User: This site on a virulence factor domain-containing protein from Pseudomonadota poses a mixed chemical problem. Aromatics and methionines that favor burial lie among charges that need water or a partner, spread over helices, strands and a glycine-rich loop. How should a nanobody cover it?

Target: MAALTIVSWRGIPAQVIVKQGRKSAKVLLSPRFQHAIDRAAMRAGKGGSEAYMADWQRGAPRECGDDLQAEAEAEAARIEARFDDEALKRLVRQKGLACPA

Starting nanobody: QVQLQESGGGLVQAGGSLRLSCTTSGFISSIRVMSWFRQAPGEEREFVGAIFISISTTYYADSVKGRFTISRDNAKNTFYLQMNSLKTEDTAVYYCAAIAFGASIDLPSLYWGQGTQVTVSS

Predicted starting complex, target first:
């Protein structure tokens, strides 16, 4: 049984990880997500390494199919569609906090 | 894994300049933030400045703002700390630190160099 996890900085997704036993697949989201994370971290005053690290988090794992790469890519595509540029701008203004409008 | 090695420390007179280097190796494409810290004897490690890789934007502690500059040379996998107008209170061991995703790690990890001594004499 494979498990899918989204890794985020506060409320901003960064990558999708799918694991099954010793196998894994990772898909990074497009660069605009990391750009948003970095801008949000600067707005929050989280330039220090430990403060920045403290806000990285792994979401609750979700069961998924056995094609690890395909599962990771499909979830990444859903995230890309859900978080358009305006959604990311709002998250940056909110310092990455996951309290959507 | 990411490995970091500082160099360029030494003895310098107050008002002088010194450039530190942080050479990176290993899984360096996963580095998200590169930071500089310093630690004087008997004190806690103090943040100096950082560069956020994806936006190429720097952020500095108030104590060094305007005097220190972080830059990078991607061809050499090296980050620099240019220290100008040095003061005796800048005397410390300087460390570079990277926040990076390891190949086998789901969350980012914090990697430290070994440190380089900077001594500012009056």
């Amino acid at each position: 049984m494979a498990a899918l996890t989204i890794v985020s900085w506060r409320g901003i997704p960064a990558q999708v990880i799918v694991k099954q036993g010793r196998k894994s697949a990772k898909v990074l989201l497009s660069p605009r997500f990391q750009h948003a994370i970095d801008r949000a971290a600067m707005r929050a005053g989280k330039g220090g390494s430990e403060a920045y690290m403290a806000d990285w988090q792994r979401g609750a794992p979700r069961e998924c199919g056995d094609d690890l790469q395909a599962e990771a890519e499909a979830e990444a595509a859903r995230i890309e569609a859900r978080f358009d540029d305006e959604a990311l701008k709002r998250l940056v203004r909110q310092k990455g906090l996951a309290c959507p409008a | 894994q990411v490995q970091l090695q500082e160099s360029g420390g030494g003895l310098v007179q107050a008002g002088g300049s010194l450039r530190l280097s942080c050479t990176t190796s290993g899984f360096i494409s996963s580095i998200r933030v590169m930071s500089w810290f310093r630690q004087a004897p008997g004190e806690e490690r103090e943040f100096v400045g950082a560069i956020f890789i994806s936006i190429s934007t720097t952020y500095y502690a108030d104590s060094v703002k305007g005097r220190f500059t972080i830059s990078r040379d991607n061809a050499k996998n090296t980050f620099y700390l240019q220290m100008n107008s040095l003061k005796t209170e800048d005397t410390a061991v300087y460390y570079c630190a990277a926040i990076a995703f390891g190949a086998s790690i789901d969350l980012p990890s914090l990697y430290w160099g070994q440190g380089t001594q900077v001594t500012v004499s009056s």

Reply: Each trial compares binder mutations with the template, the best design so far. All structures, gains, losses and ties here are computed, not measured. Numbering is sequential along each chain, not by an antibody scheme.

User: The first trial is D106E with P108A, in CDR3. D106 forms salt bridges with target K19 and R58 and contacts Q15 and I17; P108 rests on target W56. Would the pair be predicted to help or hurt?

Reply: Hurt. E106 keeps only the R58 bridge, and A108 leaves W56, just grazing target M53. A longer acid or a looser loop could be responsible.

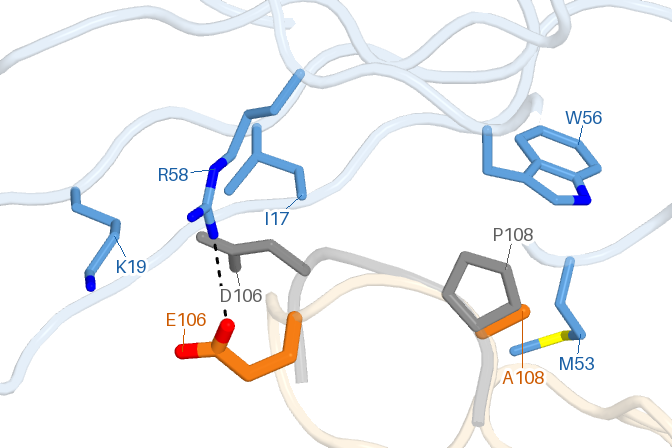
D106E and P108A, with old side chains gray, new ones orange, and target I17, K19, M53, W56 and R58 blue. In every panel, a dashed line is a polar contact in that particular model; the text counts only contacts that most of the models share.

User: In CDR2, F52 lies against target D38, A41, M42, G47 and Y52. What is the predicted net effect of F52N?

Reply: A net loss. N52 hydrogen-bonds to D38 but gives up the other partners. One polar bond apparently cannot replace a ring spanning helix and loop.

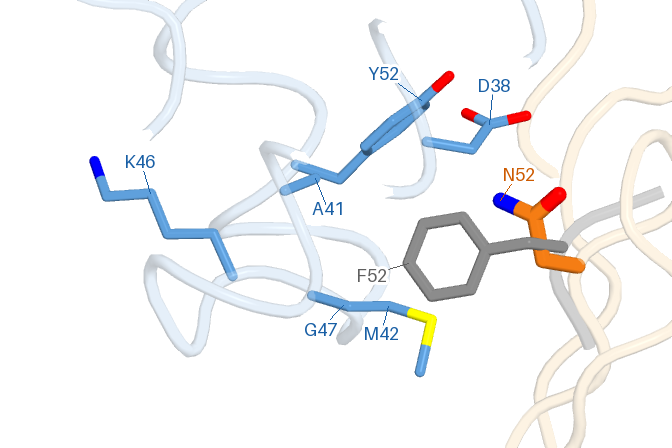
F52N beside target D38, A41, M42, G47 and Y52.

User: Can T58K with P108I out-bind the template in the predictions? T58, in CDR2, only brushes target M42, and P108 contacts target W56.

Reply: No, it falls short. K58 finds no stable partner. I108 reaches target M53 and W56, but binder D106 loses its backbone bond to target Q15 and some framework contacts disappear, suggesting a shifted fit.

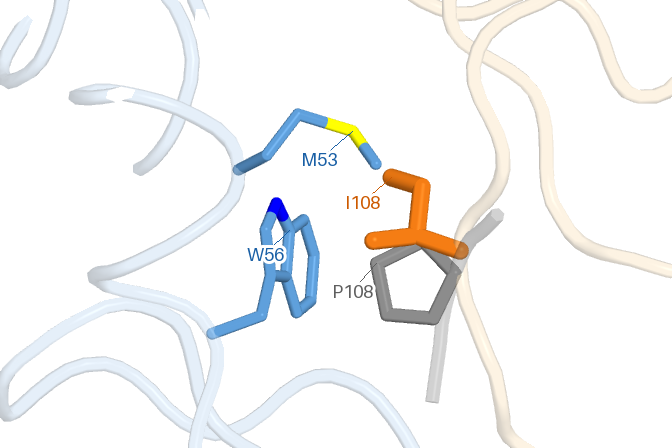
P108I beside target M53 and W56.

User: A103, in CDR3, makes a backbone hydrogen bond to target K26. Does A103K improve predicted binding?

Reply: No, it's roughly neutral. K103 has no lasting target contact, so that bond seems dispensable.

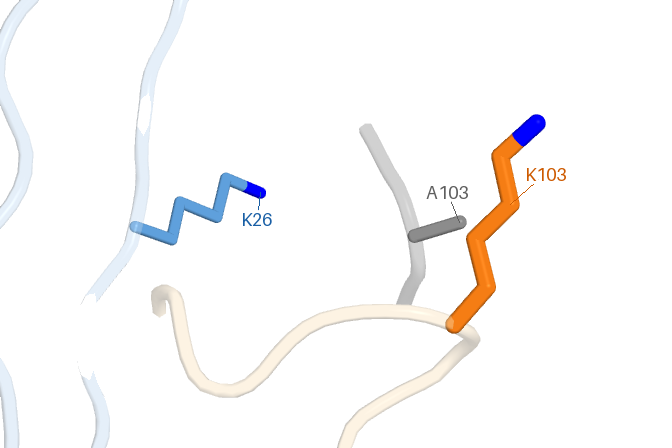
A103K beside target K26.

User: F52S with S54N replaces the CDR2 ring and a serine hydrogen-bonded to target D38. Is the computed effect on affinity positive, negative or null?

Reply: Strongly negative. No reliable binding arrangement emerges, so new contacts cannot be read. F52N makes the missing ring a suspect, though S54N may contribute.

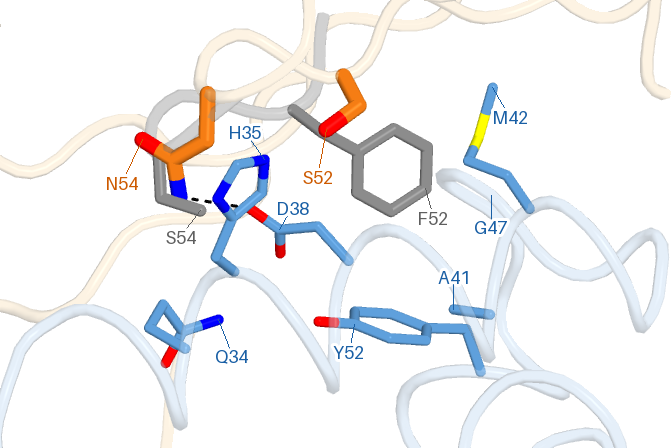
F52S and S54N beside target H35, D38, M42 and Y52.

User: Is P108L with S109I predicted to be an improvement? P108 sits on target W56, while S109 skims target M53.

Reply: No, a step backward. Both keep those partners, but the backbone bonds from CDR3 to target Q15 and K26 rearrange. Proline may help shape this loop, although no trial changes it alone.

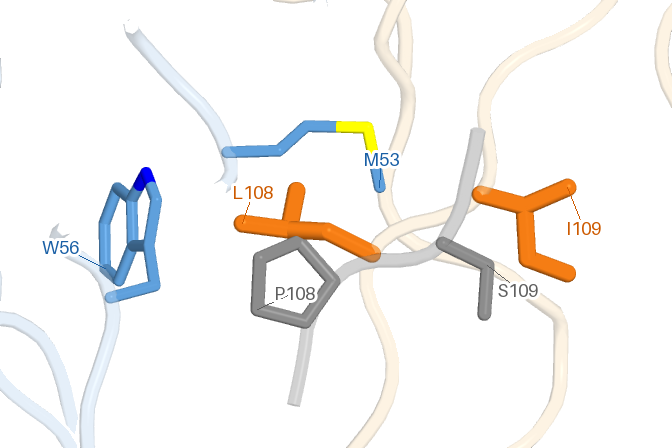
P108L and S109I beside target M53 and W56.

User: In CDR2, I53 hardly reaches target D38, while S54 hydrogen-bonds to it. Would I53R with S54R help or hurt the modelled interaction?

Reply: Neither, really. R53 has no steady partner, and R54 lies against target Q34 and H35. Binder R32 gains a salt bridge to D38, perhaps offsetting the lost serine bond.

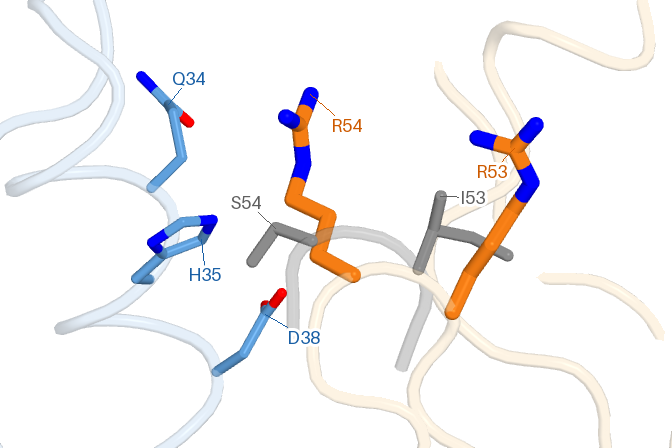
I53R and S54R beside target Q34, H35 and D38.

User: What is the expected net effect of R32Q with L110M? R32, in CDR1, leans on and hydrogen-bonds to target Q34; L110, in CDR3, touches target S49.

Reply: A net gain in predicted binding, making this the template. Q32 keeps the hydrogen bond, and M110 touches target E50 as well as S49. Shedding a charge near the interface or extending the CDR3 contact could explain it.

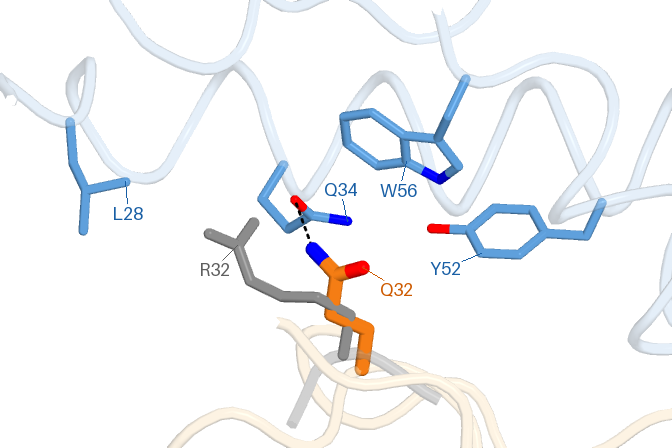
R32Q beside target L28, Q34, Y52 and W56.

User: Next come Q32S, F52Y, L107N and P108L. On the target, Q32 bonds to Q34, F52 covers the M42 patch, L107 lies along W56, Q57 and R58, and P108 meets M53 and W56. Can this variant be expected to out-bind the template?

Reply: No, it falls far short, with no trustworthy placement on the target. Disturbing both hydrophobic patches may be too much, but no single mutation can be blamed.

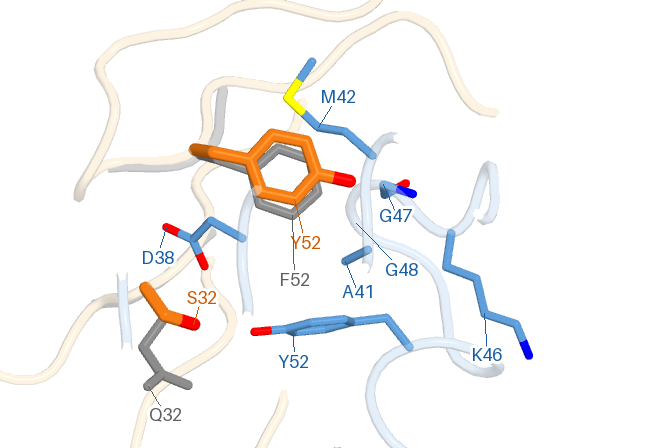
F52Y and Q32S with target D38, M42, G47 and Y52.

User: Does Q32L alone, replacing the amide bonded to target Q34, improve computed binding?

Reply: Yes, and it is carried forward. L32 nestles against target Q34 and W56. Covering part of the tryptophan probably repays the lost hydrogen bond.

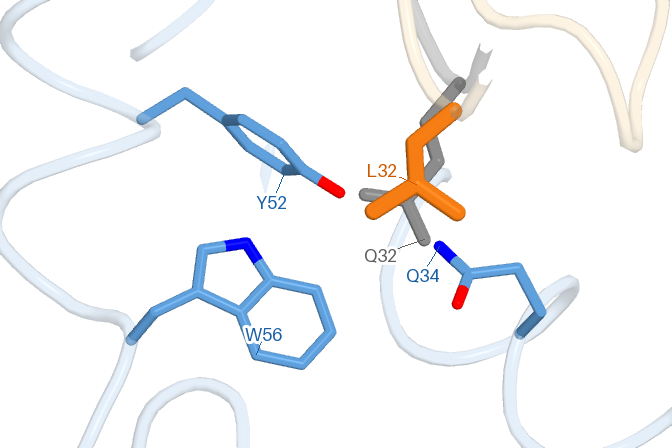
Q32L beside target Q34, Y52 and W56.

User: V33, in CDR1, touches target Y52. S54 now touches target Q34 and holds D38 through backbone and side-chain bonds. Is the predicted effect of V33A with S54K positive, negative or null?

Reply: Negative. A33 loses Y52, and K54 keeps only Q34. Alanine may be too short, and lysine forms no salt bridge with D38 despite its charge.

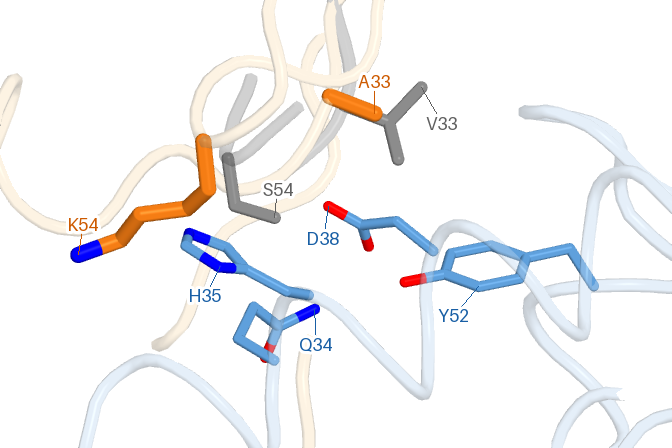
V33A and S54K beside target Q34, H35, D38 and Y52.

User: I55, in CDR2, rests on target H35, D38 and R39; D106 pairs with target K19 and R58. Is I55D with D106T predicted to improve on the template?

Reply: No, a large step backward. D55 puts a negative charge near target D38. T106 touches target I17 and hydrogen-bonds to R58, but the salt bridges are gone. Repulsion and lost attraction plausibly add up.

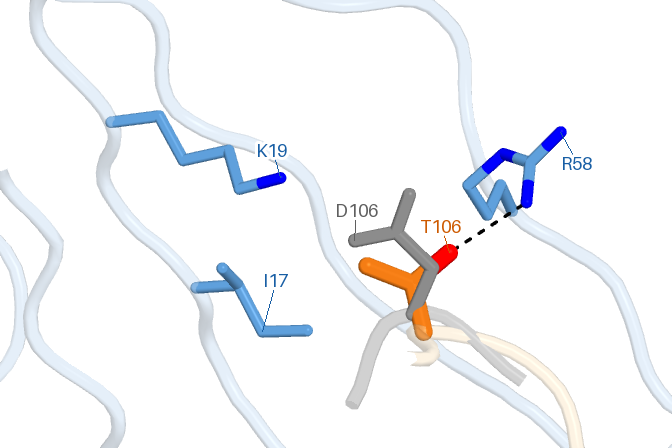
D106T beside target I17, K19 and R58.

User: Would L32Q, T57S, I105L and S109A together help or hurt predicted binding? L32 contacts target Q34 and W56, and T57 target M42. In CDR3, I105 grazes target Q15, I17 and K26, and S109 grazes target M53.

Reply: Help, so all four enter the template. Q32 touches target Q34 and hydrogen-bonds to Y52, L105 makes a backbone bond to target K26, and S57 and A109 make only glancing contact. Since leucine beats glutamine at 32 in isolation, the gain probably depends on the accompanying mutations.

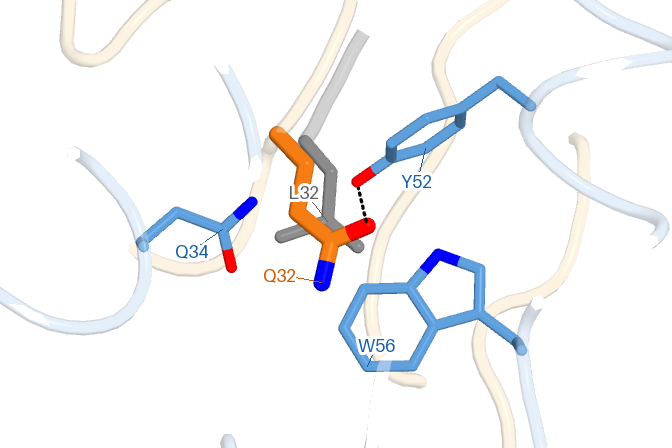
L32Q beside target Q34, Y52 and W56.

User: I28, in CDR1, has no regular partner, and A103 has its backbone bond to target K26. What is the modelled net effect of I28T with A103P?

Reply: A net gain, and both are kept. T28 remains unengaged and P103 keeps the bond, so the contacts don't explain it. Proline might stiffen CDR3, or threonine might better suit an exposed position.

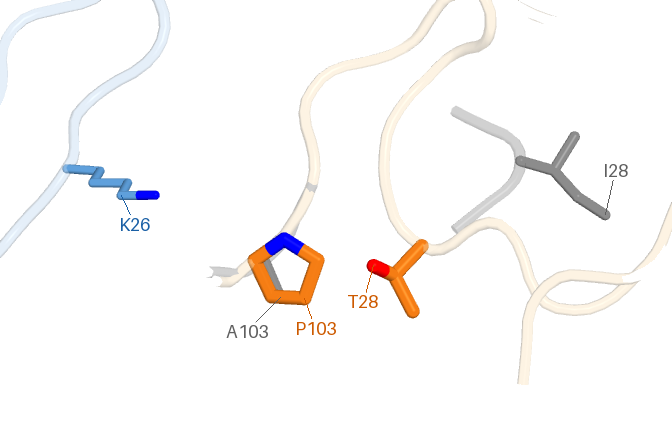
A103P and I28T with target K26.

User: Can a variant with F52G, S54R, I55V and S104G out-bind the template in the predictions? The three CDR2 residues surround target D38, while S104 brushes target K26.

Reply: No, it falls far short, without a dependable bound structure. Stripping away the ring is a likely cause, though this trial cannot separate the four.

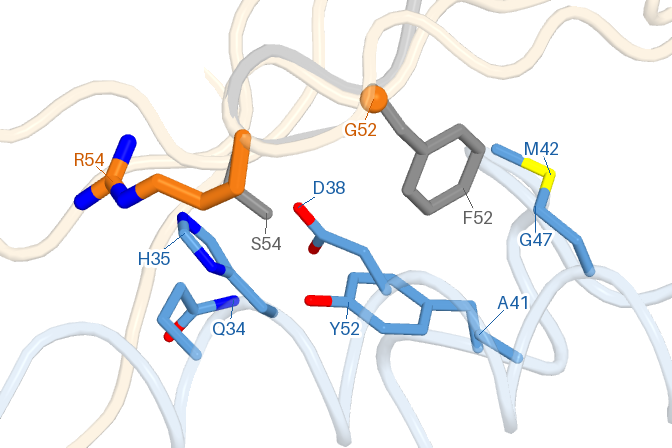
F52G and S54R beside target H35, D38, M42 and Y52.

User: P103 and L105 both make backbone bonds to target K26. Does P103G with L105V improve expected binding?

Reply: No, it's about neutral. Both now only skim K26, and binder D106 loses its backbone bond to target Q15. These bonds appear to matter little, and tolerance of glycine weakens the stiffening idea.

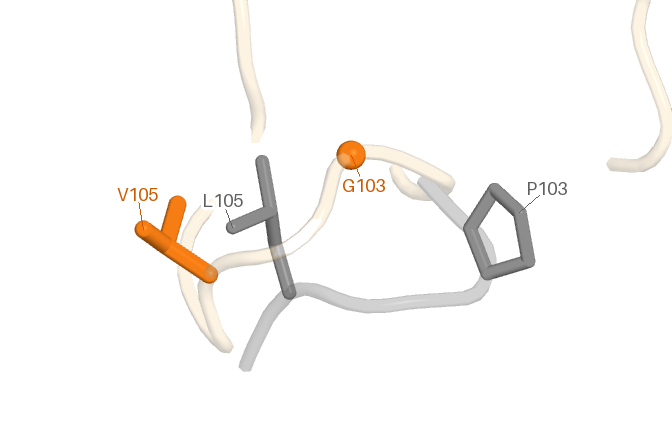
P103G and L105V, with the old binder laid onto the new pose.

User: F52 contacts target D38, M42, G47 and Y52, and L107 spans target W56 to R58. Is the computed effect of F52A with L107V positive, negative or null?

Reply: Strongly negative. A52 reaches only D38, V107 loses target Q57, and binder S54 loses its backbone bond to D38. The smaller side chains probably leave gaps, especially where the ring sits in the template.

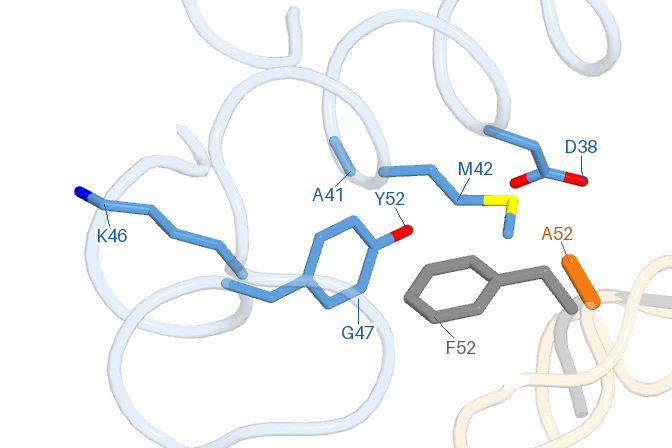
F52A beside target D38, M42, G47 and Y52.

User: Is P103T with S104D a predicted improvement? P103 bonds through its backbone to target K26, which S104 scarcely touches.

Reply: No, roughly equal. T103 keeps the bond, and D104 forms no salt bridge with K26. This stretch seems to accept varied side chains.

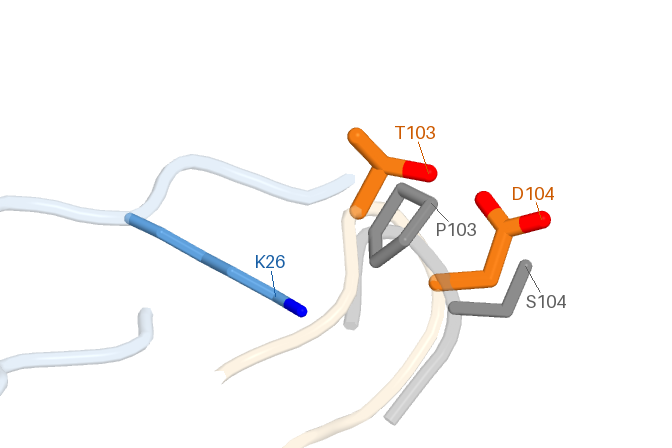
P103T and S104D beside target K26.

User: S35, in CDR1, hydrogen-bonds to target S49; Y59, in CDR2, covers target M42, G47 and G48. Would S35T with Y59Q help or hurt in the predictions?

Reply: Hurt. T35 keeps its bond, while Q59 touches M42 and bonds to the G47 backbone but loses G48. A flat ring may suit the glycine loop better, or threonine's extra methyl may disturb the fit.

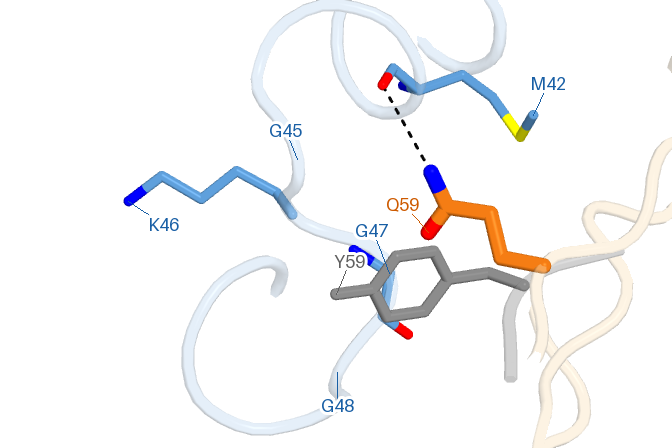
Y59Q beside target M42, G47 and G48.

User: Which design comes out best overall?

Reply: The template carrying I28T, R32Q, T57S, A103P, I105L, S109A and L110M. It is predicted to bind far better than the start, with a confidently modelled interface.

Final nanobody: QVQLQESGGGLVQAGGSLRLSCTTSGFTSSIQVMSWFRQAPGEEREFVGAIFISISSTYYADSVKGRFTISRDNAKNTFYLQMNSLKTEDTAVYYCAAIAFGPSLDLPAMYWGQGTQVTVSS

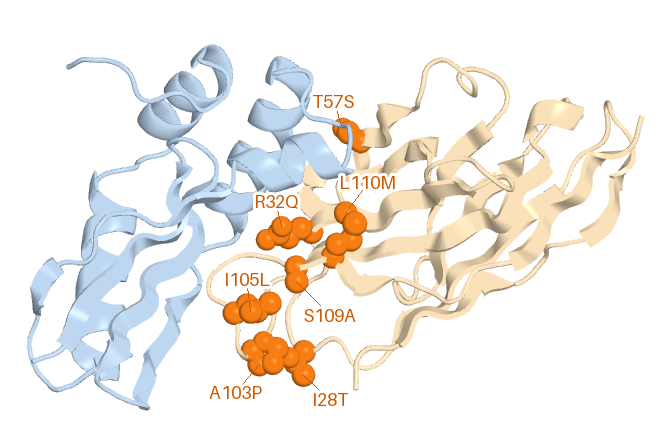
The final complex, with the target pale blue, the binder pale orange and side chains that differ from the start as orange spheres.

User: What does this target want from a binder?

Reply: The predictions favor two hydrophobic patches with matched polar partners. On the target's helices and glycine loop, they favor phenylalanine at binder position 52: every variant replacing it fares worse, though only F52N isolates it. Around it, binder V33, I55 and Y59 supply nonpolar surface, while the small hydroxyl side chains of S35 and S54 bond to target S49 and D38.

On the strands, they favor binder F101, L107 and P108 around target W56, with aspartate at 106 pairing with target K19 and R58. Uncharged glutamine or leucine suits binder position 32, depending on context, and positions 103 to 105 tolerate variety.

The predictions argue against shrinking the hydrophobic side chains at the heart of either patch, placing an acid beside target D38, or replacing binder D106 or P108, although most of that evidence comes from combined mutations.